Engineer: The target is NADP-reducing hydrogenase subunit HndA: MSQSNVKKYLEICGNTKEASIPILQSIQEEYGYLPLDVLDQVCEESEITKSHLYGVATFYAQFKLTPKGRNAIKVCKGTACHVKGADITIVAMKDQLGIDIDQTTEDGAFSMETVACLGCCSLAPVIMINEDVFGGFSSAKVRGTLKKYGKE
The starting nanobody, numbered sequentially along its chain, is: QVQLVESGGGSVQAGGSLRLSCAASGYTKSIPAMAWFRQAPGKGDERVAVITKHFGGTNYADSVKGRFTISQDNAKNTVYLQMNSLKPEDTALYYCASLTFSDSGDLETNWGQGTQVTVSS

In silico complex, binder last:
């Protein structure tokens, strides 16, 4: 799978360092993140060095180097959520899950990311788990809400 | 069966402008990237510009930087190539390409038939 796809990415996007961003974006579209073995193969089959490609992959916040968890948690950092204590809720989520933003739990059950706005500012603070929206979300609700998903 | 249909080619005087369009249809999954290529008489294919559909990352051939701009309308899965300050060496068959996922999840490349651009001095 990965070997044949790399040649197609290089054919369409380009095979020099100037193509690094569209290559990485296309790979992330396929996998949801940037697998290191795929990035190494890009470098083996192109003119792009590992130092350059990894530098781009780690420099831009849009790129994810770890796979998403089975349950993707999106935490709103929009102005309305920030004013209503989203930071405290984020700390509680990190504590309960044992991970930081852009990380996935060891068992693969959850991952966390921040988003600028979920479009539900009247319900702030807002989080989303997969497609489920939770408004008025507080640190007190963290454990109970996560238990609905964690056994899977 | 992904189909790519180019339009907007034609003849123009040096210094002029043209806008090419490429509409994608027949896909069942996402289209990670679309690109413009060109083939001038007696020359090999040249990748002109690429854009990623979701995040909008671009790459341009050095020969067209500053003169050509790739853009997209994601609601219609259409990409455009705005070609300004055209030169006779830009004369070529312009065709688009895409990366798509098949129903089985395989990544595929797809190619259009092309639209002719002729730039006269």
């Amino acid at each position: 799978m990965s070997q044949s796809n790399v040649k197609k990415y290089l054919e369409i996007c380009g095979n020099t360092k100037e193509a690094s961003i569209p290559i990485l974006q296309s790979i992330q579209e396929e996998y949801g993140y940037l697998p290191l073995d795929v990035l190494d193969q890009v470098c083996e089959e192109s003119e792009i060095t590992k130092s350059h490609l990894y530098g781009v992959a780690t420099f831009y916040a849009q790129f994810k180097l770890t796979p998403k968890g089975r349950n993707a948690i999106k935490v709103c950092k929009g102005t309305a959520c920030h004013v209503k204590g989203a930071d405290i809720t984020i700390v509680a989520m990190k504590d309960q899950l044992g991970i930081d933003i852009d990380q996935t739990t060891e068992d693969g059950a959850f991952s966390m990311e921040t988003v600028a706005c979920l479009g539900c500012c009247s319900l702030a603070p807002v989080i989303m788990i997969n497609e489920d929206v939770f408004g008025g979300f507080s640190s007190a609700k963290v454990r109970g809400t996560l238990k609905k998903y964690g056994k899977e | 069966q992904v189909q790519l249909v180019e339009s907007g080619g034609g003849s123009v005087q040096a210094g002029g402008s043209l806008r090419l369009s490429c509409a994608a249809s027949g896909y069942t999954k996402s289209i990670p990237a679309m690109a413009w290529f060109r083939q001038a008489p007696g020359k090999g294919d040249e990748r002109v510009a690429v854009i990623t559909k979701h995040f909008g990352g671009t790459n341009y051939a050095d020969s067209v930087k500053g003169r050509f701009t790739i853009s997209q309308d994601n609601a219609k899965n259409t990409v455009y190539l705005q070609m300004n300050s055209l030169k006779p060496e830009d004369t070529a068959l312009y065709y688009c390409a895409s990366l798509t996922f098949s129903d089985s999840g395989d990544l595929e490349t797809n190619w259009g038939q092309g639209t002719q651009v002729t730039v006269s001095s």

Analyst: All structures and changes in binding here are predictions, not measurements.

Engineer: What does F55Y/F101Y do to the nanobody? F55 in CDR2 rests against target Q25, and F101 in CDR3 against target E30.

Analyst: The modelled interface is essentially unchanged. Both tyrosines keep those contacts and add hydrogen bonds, Y55 to target Q28 and Y101 to the E30 backbone, perhaps only replacing bonds to water. The starting design remains the reference.

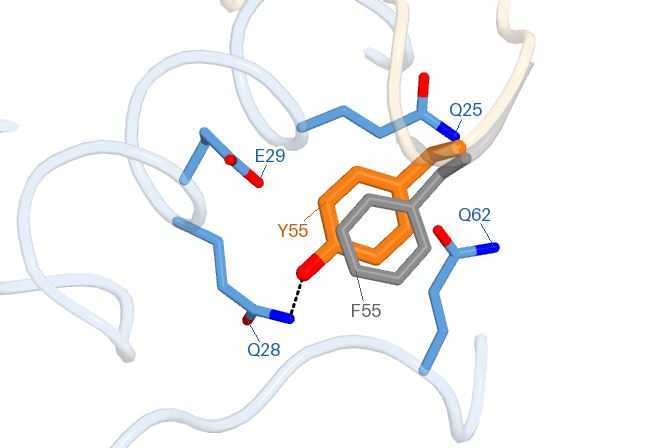
F55Y near target Q25, Q28, E29 and Q62, with the old side chain gray, the new orange and the target blue. The close-ups each come from a single predicted structure, whose polar contacts are dashed; a bond that most other predictions lack is treated as absent in the text.

Engineer: And A35->F/G57->T/L99->W/T109->Y? A35 in CDR1 grazes target I12, and the G57 backbone in CDR2 hydrogen-bonds to Q25. In CDR3, L99 contacts target K8, Y9 and I12, and T109 contacts K8 and I12.

Analyst: The modelled interface deteriorates, and the nanobody cannot be placed reliably. Three bulky rings may crowd I12, though no replacement is isolated.

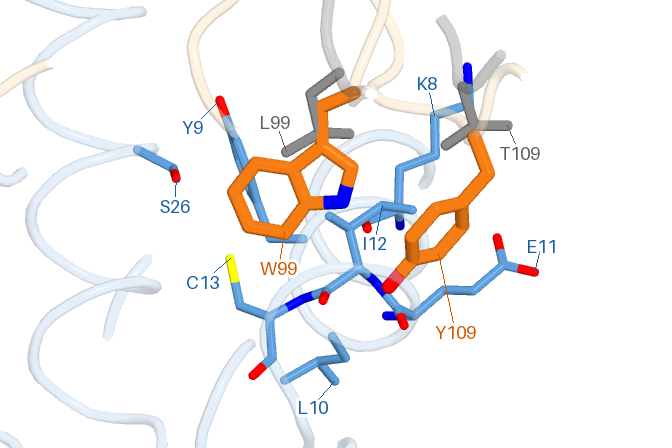
L99->W and T109->Y overlaid on the earlier pose, near target K8, Y9 and I12.

Engineer: What about A33->D/S104->D? A33 in CDR1 brushes target I12, C13 and S26; S104 in CDR3 has no lasting contact.

Analyst: Here the modelled interface deteriorates, leaving the pose uncertain. A carboxylate beside nonpolar I12 and C13 could be costly to bury, but D104 may also contribute.

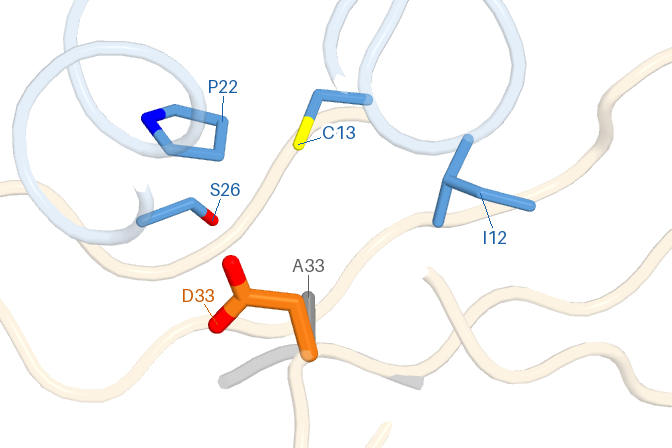
A33->D overlaid on the earlier pose, near target I12, C13, P22 and S26.

Engineer: How does S30->N/H54->R fare? S30 in CDR1 hydrogen-bonds to target E29, which H54 in CDR2 only skims.

Analyst: The modelled interface improves, making this variant the reference. N30 has no steady contact, while R54 lies against E29 and forms a salt bridge. That charge pairing plausibly outweighs the lost hydrogen bond.

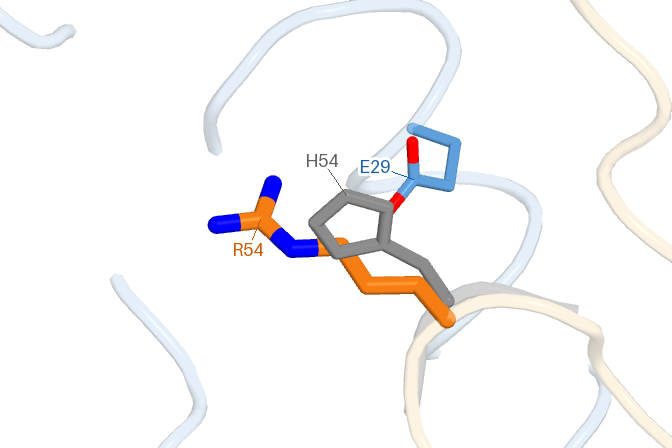
H54->R beside target E29.

Engineer: Take L99->I/F101->M. L99 sits against target K8, Y9 and I12, and F101 against E30.

Analyst: The modelled interface deteriorates sharply, with no dependable pose. Isoleucine branches closer to the backbone than leucine and may fit poorly, though methionine's share is unknown.

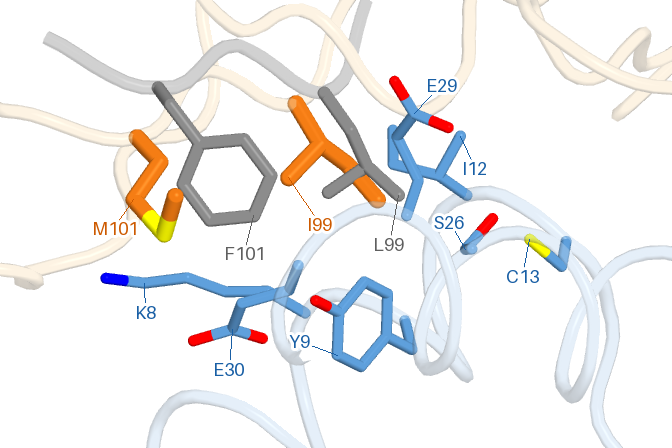
L99->I and F101->M near target K8, Y9, I12 and E30.

Engineer: What comes of V50->A/N59->P in CDR2? V50 touches target I12, C13 and P22. N59 hydrogen-bonds to the C13 backbone and contacts E18 and A19.

Analyst: A large deterioration of the modelled interface, and no convincing placement. Alanine offers less nonpolar surface, while proline cannot donate that hydrogen bond and may distort the strand.

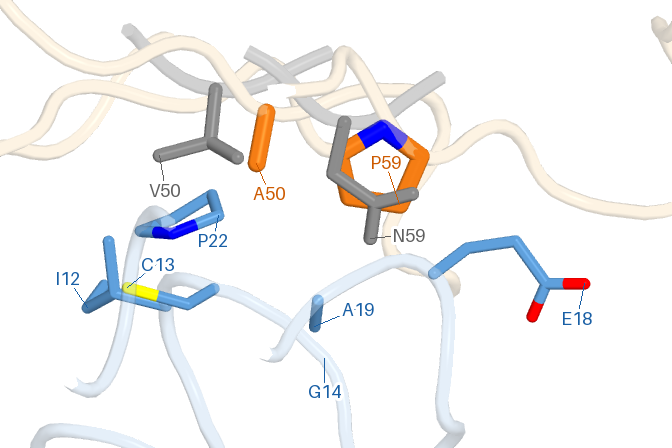
V50->A and N59->P near target I12, C13, A19 and P22.

Engineer: And P32->I/T109->I? P32 in CDR1 leans on target S26 and E29, and T109 on K8 and I12.

Analyst: With these the modelled interface improves, and both enter the reference. I32 keeps the same partners, and I109 adds target E11. Nanobody L107 reaches E30, while framework R47 trades its hydrogen bond to I12 for side-on contact and W111 loses I12. Extra nonpolar surface probably suits these helical faces.

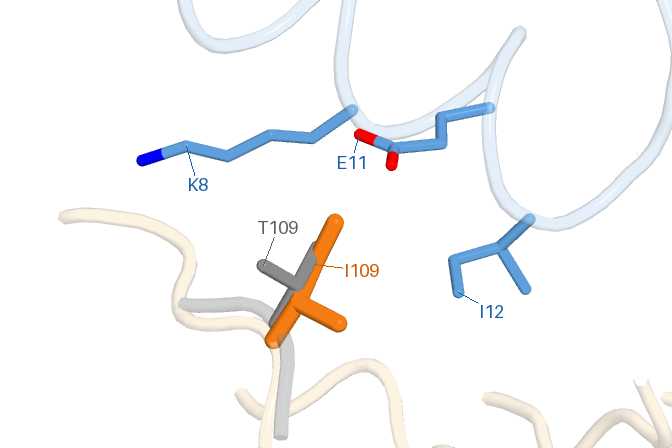
T109->I beside target K8, E11 and I12.

Engineer: What about V50->I/N59->S? V50 meets target I12, C13 and P22, and N59 bonds to the C13 backbone.

Analyst: The modelled interface deteriorates badly, and the pose is unresolved. Isoleucine may overfill the space, or serine may fall short of the backbone.

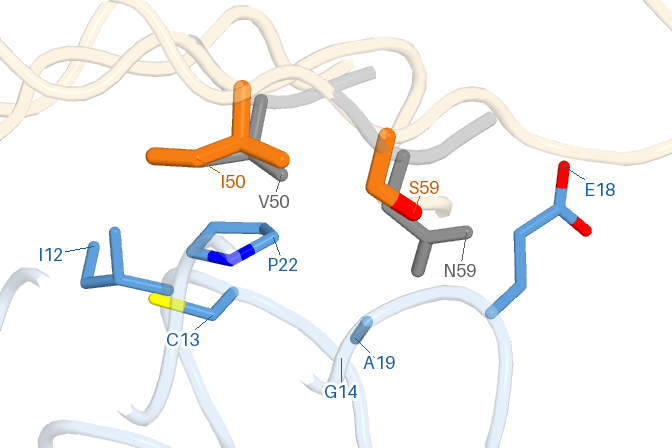
V50->I and N59->S near target I12, C13, A19 and P22.

Engineer: How about R54->K/G57->S? R54 pairs with target E29, and the G57 backbone with Q25.

Analyst: The modelled interface deteriorates. S57 bonds to Q25 and touches P22, which nanobody V50 loses, but K54 hardly reaches E29. The missing salt bridge is a possible cause.

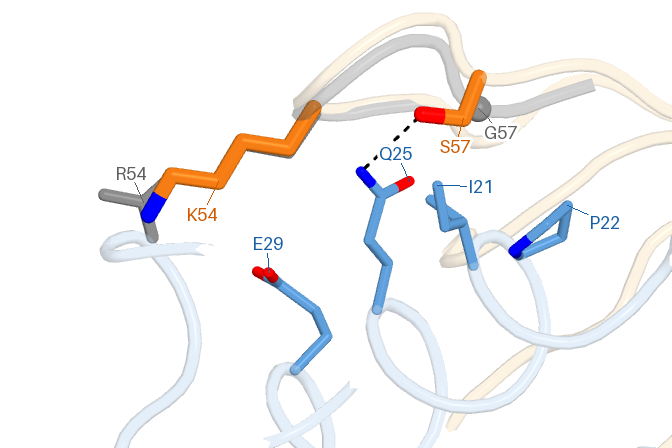
R54->K and G57->S near target I21, P22, Q25 and E29.

Engineer: What happens with G57->H/I109->R? G57 bonds to target Q25, and I109 lies along K8, E11 and I12.

Analyst: The deterioration of the modelled interface is severe, with no trustworthy pose. Arginine would bring positive charge near K8 and nonpolar I12, and histidine may be too large at 57.

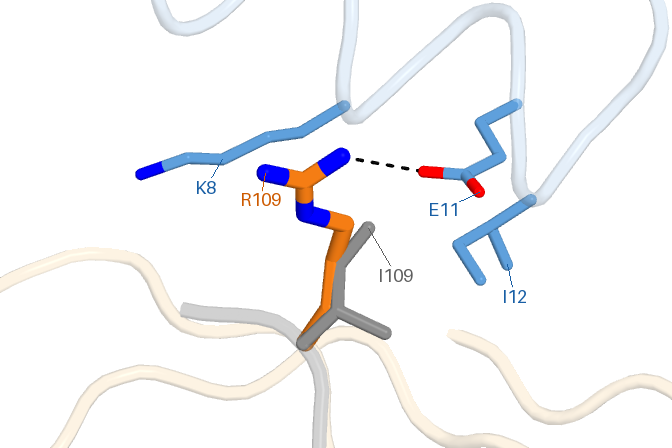
I109->R near target K8, E11 and I12.

Engineer: Consider F55->Y/G57->T/T100->S/F101->L. F55 and G57 engage target Q25, F101 touches E30, and T100 in CDR3 has no steady partner.

Analyst: The modelled interface improves, so the reference takes all four. Y55 and L101 keep the old contacts, and S100 stays free. T57 bonds to Q25 and nestles against I21 and P22, while nanobody V50 loses P22 and F37 gains E11. Threonine's methyl and hydroxyl seem suited to this mixed patch, but the credit cannot be divided. Its earlier appearance in a poorer variant may reflect its bulky companions.

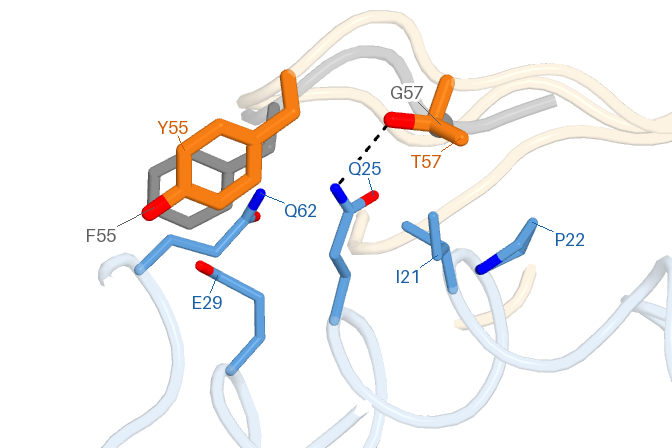
G57->T and F55->Y near target I21, P22 and Q25.

Engineer: And I32->Y/N59->T? I32 contacts target S26 and E29; N59 bonds to the C13 backbone and touches E18 and A19.

Analyst: The modelled interface holds about level, and the reference stays. Y32 adds E30, while T59 exchanges asparagine's contacts for P22. Nanobody R47 regains its bond to I12, but F37 loses E11 and V50 loses I12. Gains and losses may cancel, so the bond to C13 looks dispensable here.

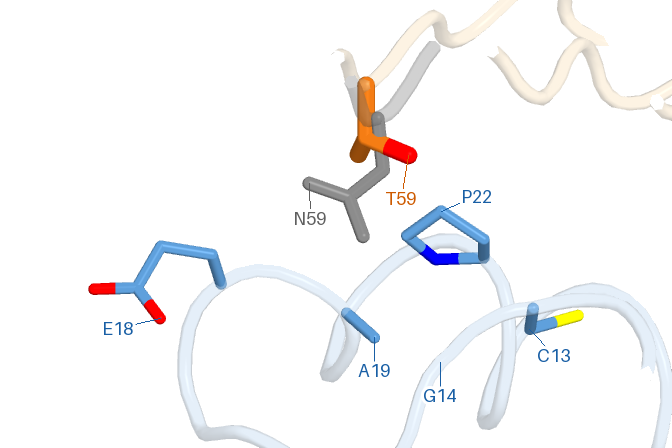
N59->T near target C13, E18, A19 and P22.

Engineer: What does I32->V/R54->K do? I32 rests on target S26 and E29, and R54 both lies against E29 and salt-bridges it.

Analyst: This time the modelled interface deteriorates. V32 keeps its partners, and K54 retains the salt bridge without the close packing. Both lysine variants fare worse, suggesting that arginine's broad guanidinium matters beyond charge, though neither isolates it.

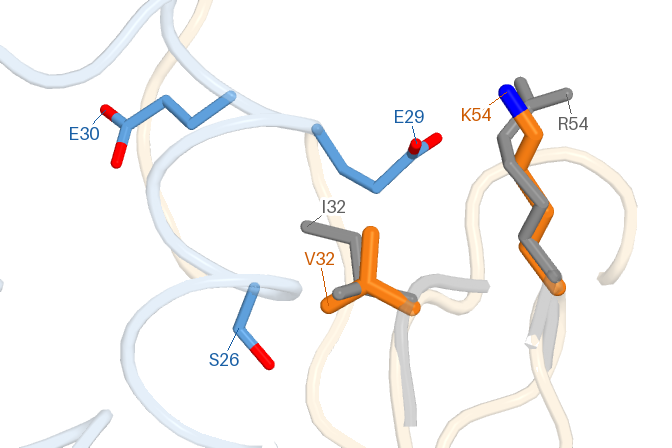
I32->V and R54->K near target S26, E29 and E30.

Engineer: What of N30->G/I32->L/K53->I/L101->Y? N30 and CDR2's K53 have no stable contacts, I32 touches target S26 and E29, and L101 touches E30.

Analyst: The modelled interface deteriorates. The replaced positions keep the same partners, yet nanobody F37 loses E11 and I12, and N59 loses its bond to C13. The local contacts do not explain those losses.

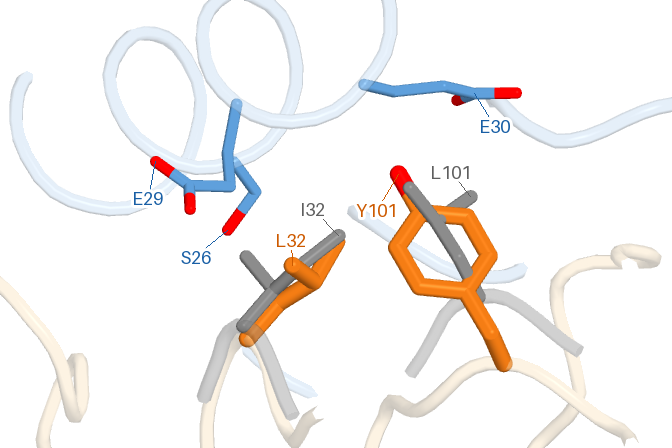
I32->L and L101->Y near target S26, E29 and E30.

Engineer: And V50->Y/L99->Q? V50 contacts target I12 and C13, and L99 contacts K8, Y9 and I12.

Analyst: The modelled interface deteriorates greatly, and no pose is credible. A large ring and a polar amide probably disrupt the snug nonpolar fit around I12.

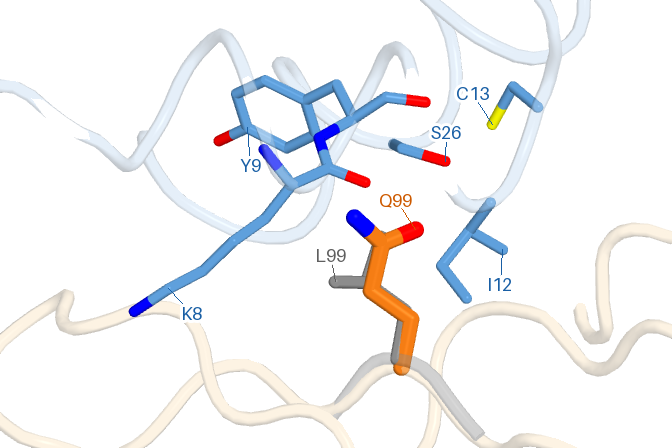
L99->Q overlaid on the earlier pose, near target K8, Y9 and I12.

Engineer: Which design is best overall?

Analyst: The one carrying S30->N/P32->I/H54->R/F55->Y/G57->T/T100->S/F101->L/T109->I. Its modelled interface is far better than the starting one, though predicted with only moderate confidence.

Its sequence is: QVQLVESGGGSVQAGGSLRLSCAASGYTKNIIAMAWFRQAPGKGDERVAVITKRYGTTNYADSVKGRFTISQDNAKNTVYLQMNSLKPEDTALYYCASLSLSDSGDLEINWGQGTQVTVSS

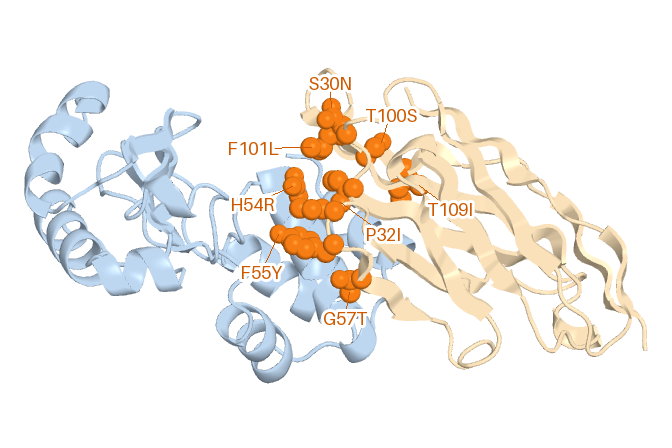
The final complex, with the target pale blue, the nanobody pale orange and changed side chains as orange spheres.

Engineer: What does this target want from a binder?

Analyst: The predictions favor medium-sized nonpolar side chains around target I12: nanobody V50, L99 and I109, supported by framework F37, with R47 bonding to the target backbone. Every variant altering V50 or L99 loses a reliable pose, although always alongside other replacements.

Along the helix from target I21 to E30, they favor arginine at nanobody position 54 for E29, threonine at 57 for I21, P22 and Q25, and isoleucine at 32 for S26 and E29. Nanobody T52 also bonds to Q25, while N59 anchors to C13, with threonine tolerated in one pairing. Positions 55 and 101 appear more forgiving. The predictions argue against bulky rings, added charges or polar replacements in the patch around I12, and against lysine in place of R54.